The starting design was a 121-residue nanobody set against a largely helical site on a putative pentatricopeptide repeat-containing protein from Pentapetalae.

Target sequence: MTQKGVKPDEVTLLCMLLGYNHSGLVEEGKRIFESMRLHGVFPDRRHYSYMIDLLGRAGQVIEAEELLNQASSTGDSVMWSSLLQSCRIHQTKHVGRRAATKLMDLELEDLSVWLQALNFYSEIGEFETAIYIREVALARKMSGDIALYSHVP

Starting nanobody: QVQLQESGGGLVQAGGSLRLSCAASGRTSNIVKMGWYRQAPGKERELVATIIGPPLENYADSVRGRFTIARDNAKNTVYLQMNSLNPEDTAVYYCNAKSLRSGSTRTDSYWGQGTQVTVSS

All structures and binding effects described here came from prediction rather than measurement. Residues are numbered sequentially along each chain, not by an antibody scheme.

In CDR1, V32 rested on the target's L108 and W114, and K33 formed a salt bridge with target D105. CDR2 laid I52, P54, P55 and L56 across a mostly hydrophobic surface including target M104, Y121, T129, Y132 and I133, while its N58 hydrogen-bonded to D105. In CDR3, K98 met target L108, L100 met R140, and R106 and T107 engaged E109. Each design was compared with the parent sequence, the best found up to that point. All mutations were in the binder.

## Design 1: S102R

Following S102R, the binder was predicted to hold the target about as tightly as the parent sequence did. The CDR3 serine had made no stable contact, whereas arginine lay against target K141, a like charge. New backbone hydrogen bonds to target R140 may have offset lost bonds to E109. The mutation was not kept.

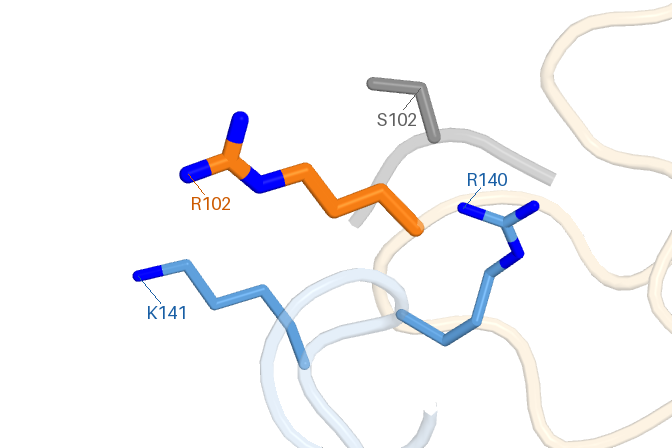
S102R near target R140 and K141, with the old side chain gray, the new one orange and target residues blue. Each close-up shows one of several predicted models, with close polar atoms joined by dashes; some don't hold up in repeat predictions, and the text doesn't count them.

## Design 2: V32D

V32D appeared detrimental to predicted binding and was rejected. Aspartate gave up valine's packing on target L108 and W114 for a salt bridge with R140, and CDR3 lost its bonds to target E109. An ion pair was probably a poor exchange for covering nonpolar surface.

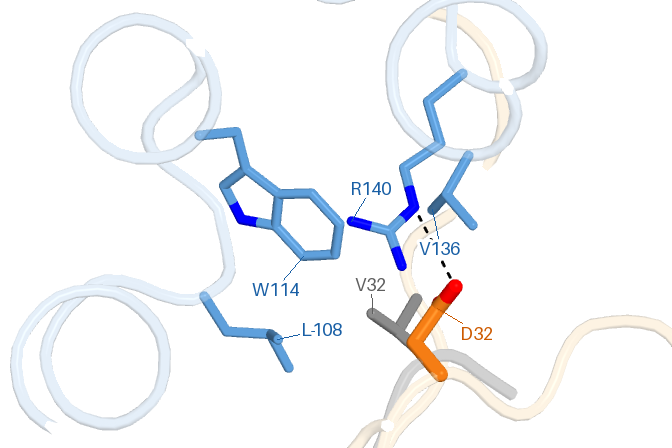
V32D with target L108, W114, V136 and R140.

## Design 3: T105A

With T105A, the model had the parent sequence roughly matched as a binder. This CDR3 threonine had only grazed target E109 and R140. Alanine hydrogen-bonded to R140 through the backbone, suggesting little need for the threonine side chain. The parent was retained.

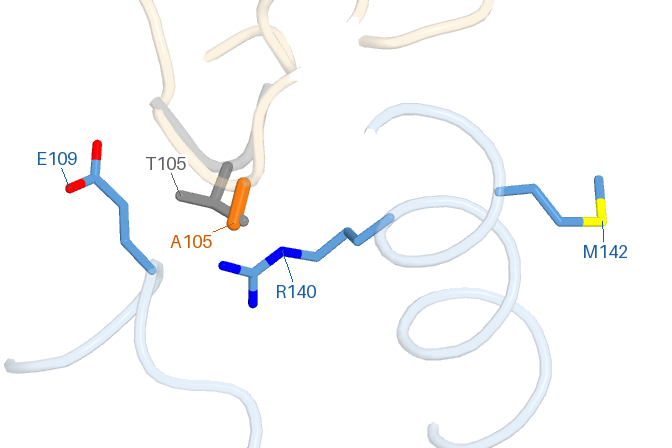
T105A with target E109, R140 and M142.

## Design 4: N58Y

Our model estimated that N58Y diminished binding. Tyrosine lay against target T101 and K102 but lacked asparagine's hydrogen bond to D105. Its packing apparently did not repay that loss, and it was discarded.

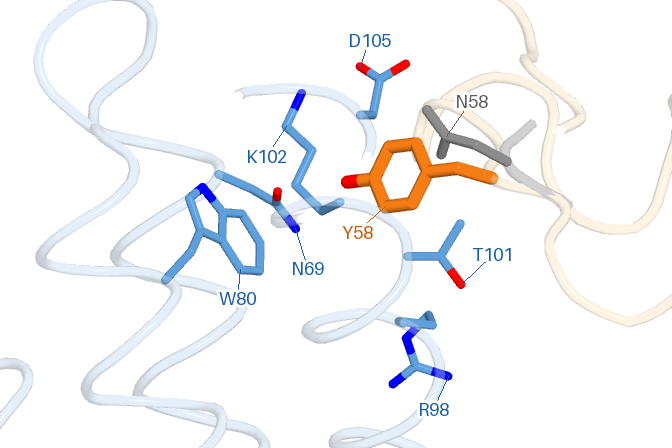
N58Y with target residues including T101, K102 and D105.

## Design 5: N58S

N58S seemed to leave predicted affinity lower, and was also discarded. Serine, probably too short to replace the hydrogen bond, only brushed target T101 and D105. Binder V32 also lost contact with target W114.

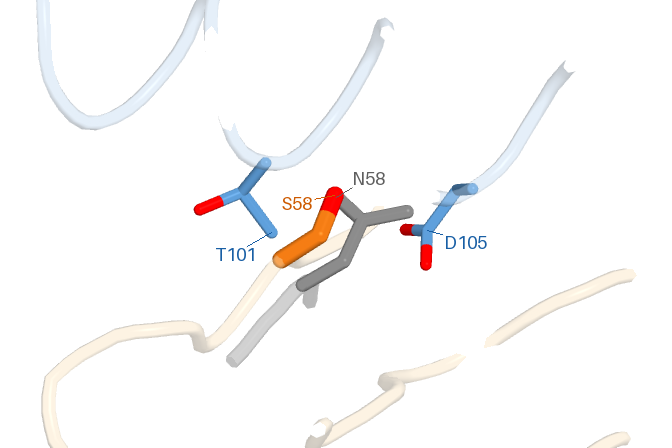
N58S with target T101 and D105.

## Design 6: T105K

After T105K, the binder was expected to bind about as tightly as before. Lysine made only glancing contact with target E109 and no salt bridge. Elsewhere, backbone bonds to target R140 formed as CDR3 bonds to E109 were lost. The parent sequence stood.

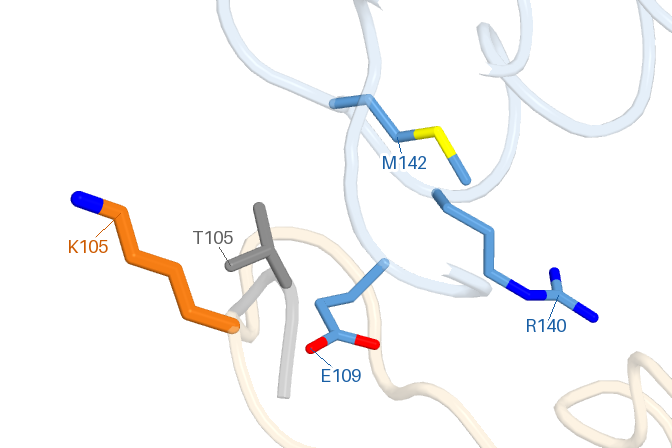
T105K with target E109, R140 and M142.

## Design 7: N58D and R106Y

Together, N58D and R106Y appeared harmful to modelled binding and were dropped. Aspartate exchanged the hydrogen bond to target D105 for a salt bridge with K102. In CDR3, tyrosine lost arginine's salt bridge to target E109 and found no lasting partner. Either mutation could have been responsible.

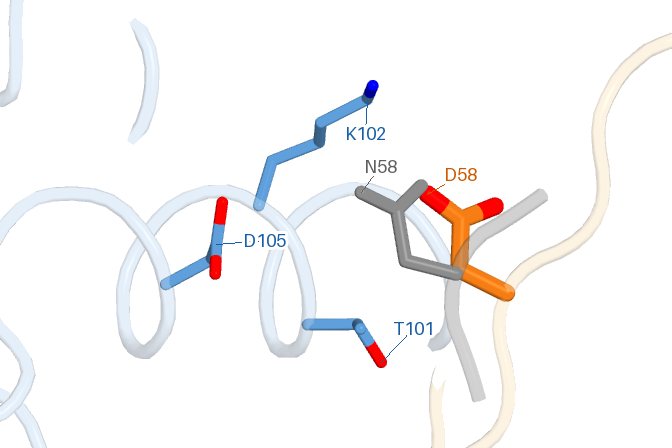
N58D with target T101, K102 and D105.

## Design 8: P55I and L100S

With P55I and L100S in place, the parent sequence was predicted to be outperformed. Isoleucine rested on target T129 as proline had, and serine still touched R140. Nearby, binder T50 reached target D105, N58 reached K102, and the backbone bond to Y132 passed from I52 to G53. CDR2 may have settled more favorably, but neither mutation could be credited alone. Both were carried forward.

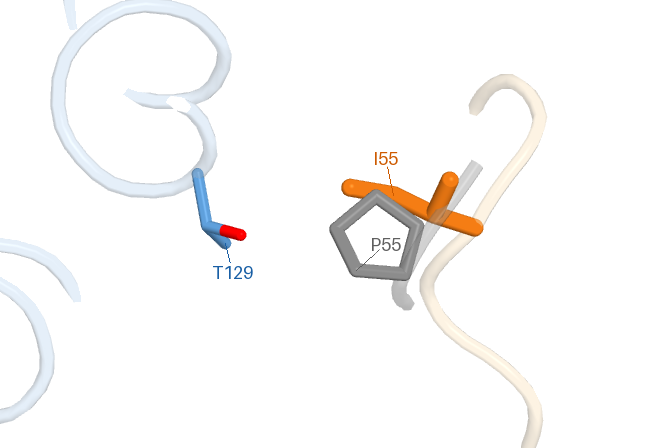
P55I with target T129.

## Design 9: I55M

The model estimated that I55M boosted binding. Isoleucine had touched target T129, whereas methionine lay against Y132. A flexible, sulfur-containing side chain suits an aromatic ring, which may explain the gain despite binder V32 losing contact with target L108 and R140. This design became the parent sequence.

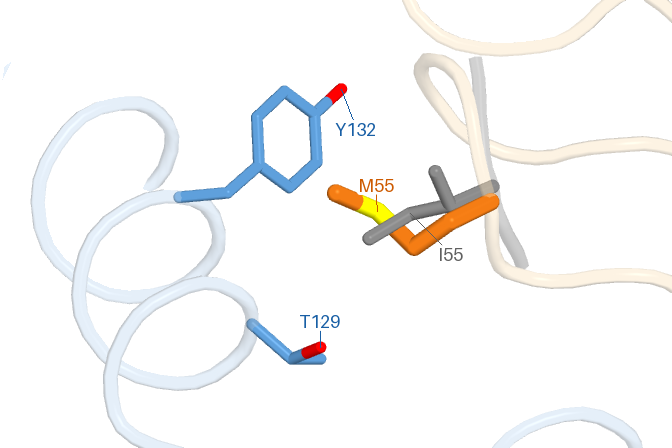
I55M with target T129 and Y132.

## Design 10: K33R

It seemed that K33R left computed affinity about where it was. Arginine preserved the salt bridge to target D105 and the packing on L108, adding a hydrogen bond to the D105 backbone. Either positive side chain evidently served, and lysine stayed.

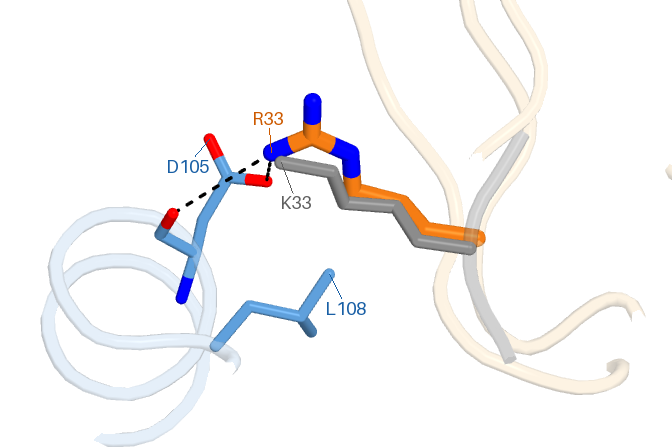
K33R with target D105 and L108.

## Design 11: G103Q

Following G103Q, the binder was predicted to bind much as the parent sequence did. This CDR3 glycine had no persistent partner, while glutamine touched target S143 and made backbone hydrogen bonds with S143 and G144. Such peripheral bonds may merely replace bonds to water. The mutation was not adopted.

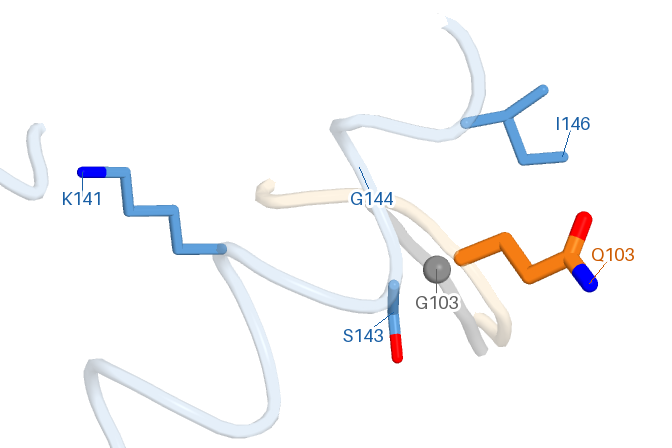
G103Q with target K141, S143, G144 and I146.

## Design 12: K98E

K98E appeared inconsequential for predicted binding and was set aside. Glutamate leaned on target L108 as lysine had, suggesting that this contact depended on the side chain's carbon atoms rather than its charge.

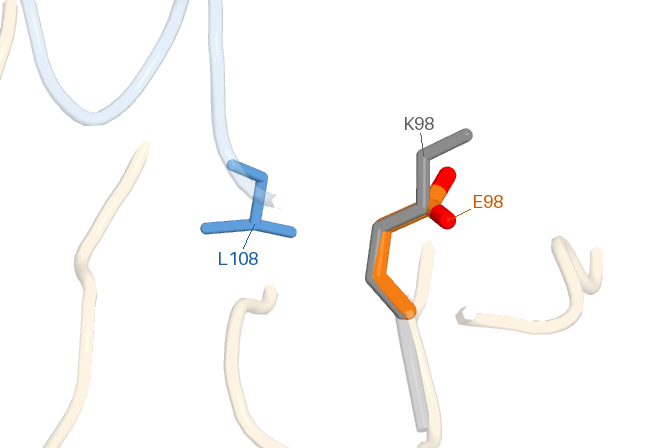
K98E with target L108.

## Design 13: G53N

Given G53N, the parent sequence remained by far the better predicted binder. Glycine had made a backbone hydrogen bond to target Y132. Asparagine pressed against that residue instead, the bond returned to binder I52, and both P54 and M55 lost their contact with Y132. The turn probably had no room for the added side chain, or needed glycine's backbone freedom.

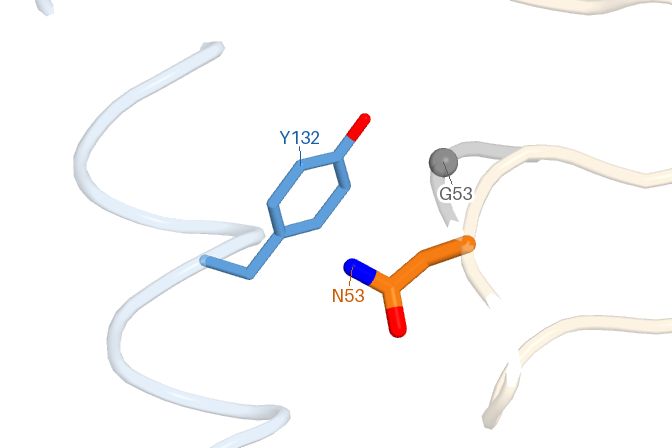
G53N with target Y132.

## Design 14: L56K and E57Y

Our model estimated that L56K with E57Y greatly diminished binding, and the pair was rejected. Leucine had nestled among target M104, Y121 and I133, while glutamate had only skimmed T101. The variant could not be placed reliably, so its contacts were unknown. A charge in that hydrophobic site was a plausible cause, though E57Y may have contributed.

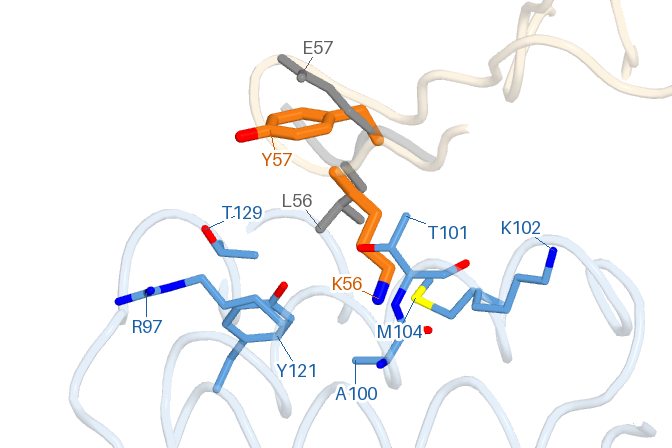
L56K and E57Y laid onto the earlier design's pose, with target residues including T101, M104 and Y121.

## Design 15: P54G

P54G seemed to lower predicted affinity, so proline stayed. Its ring had rested on target Y132, whereas glycine kept no regular contact. The mutation likely both removed packing and loosened CDR2.

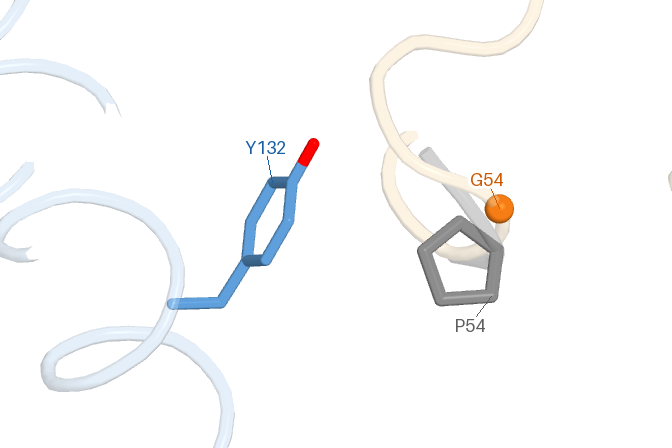
P54G with target Y132.

## Design 16: T107D

After T107D, the binder was expected to hold the target about as tightly as before. Aspartate kept the backbone bond to target E109 but replaced threonine's other hydrogen bond with a like-charge encounter. A new salt bridge to target R140 may have compensated. The parent sequence was unchanged.

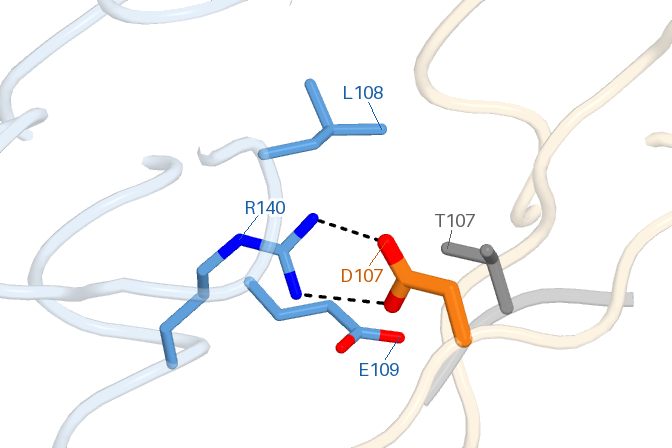
T107D with target L108, E109 and R140.

## Design 17: N58W and S100L

N58W with S100L appeared beneficial to predicted binding. Tryptophan gave up the hydrogen bond to target D105 but spread across R98, T101 and K102. The restored leucine packed against target R140, which serine had by then only grazed, and framework R64 gained a salt bridge to target E65. The broad indole may have covered enough helix to repay the lost bond, although its effect was not separated from leucine's. Both mutations were carried forward.

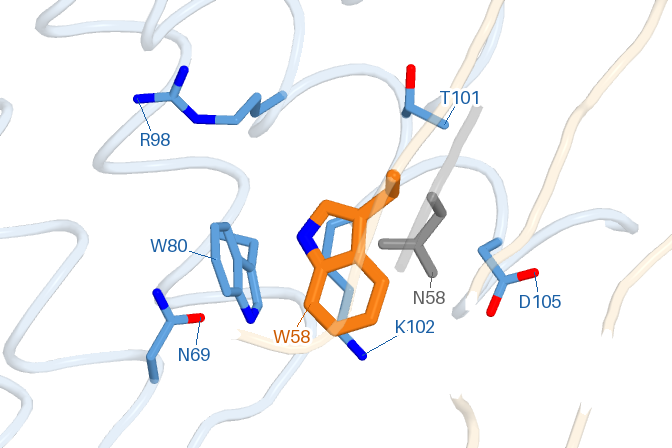
N58W with target residues including R98, T101, K102 and D105.

## Design 18: W58Y and T107E

With W58Y and T107E, the parent sequence was predicted to be much the better binder, and was retained. Tyrosine touched the same target residues as tryptophan, but with a smaller ring. Glutamate lost threonine's hydrogen bonds to target E109 and set a like charge beside it, and the salt bridge from binder R64 to target E65 disappeared. Reduced packing and repulsion may both have mattered.

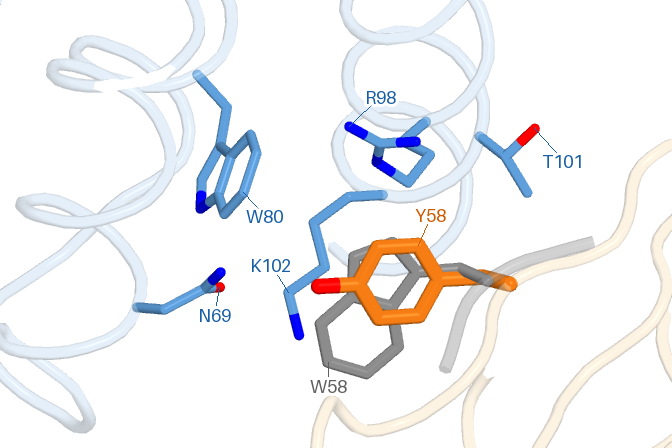
W58Y with target residues including R98, T101 and K102.

## What the predictions favored

Design 17 was the best overall, with a confidently modelled interface and far better predicted binding than the starting design. Because L100 had been restored, its only net mutations were P55M and N58W.

Final nanobody: QVQLQESGGGLVQAGGSLRLSCAASGRTSNIVKMGWYRQAPGKERELVATIIGPMLEWYADSVRGRFTIARDNAKNTVYLQMNSLNPEDTAVYYCNAKSLRSGSTRTDSYWGQGTQVTVSS

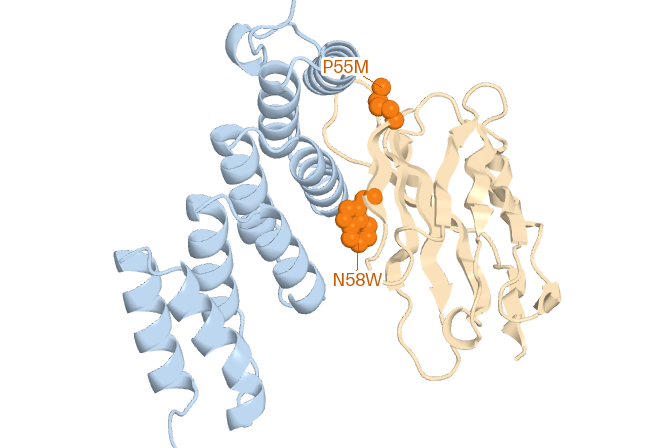
The whole final complex, with the target pale blue, the binder pale orange and side chains that differ from the start as orange spheres.

The predictions favored an interface carried mainly by CDR2: glycine at 53, proline at 54 and methionine at 55 around target Y132, and leucine at 56 among target M104, Y121 and I133. At binder position 58, tryptophan over target R98, T101 and K102 did best, in the company of L100 against target R140. Elsewhere they favored nonpolar V32 against target L108 and W114, a positive residue at 33 facing target D105, and threonine or aspartate at 107 beside target E109. Binder positions 98, 102, 103 and 105 tolerated the substitutions tried without benefiting.

The changes to avoid were a negative charge at 32, added bulk at 53, glycine at 54, and serine or tyrosine at 58. Lysine at 56, aspartate at 58 and glutamate at 107 were also suspect, though each was tested only alongside another mutation. Overall, the predictions favored close nonpolar packing on the target's helices over additional polar contacts at the edge of the site.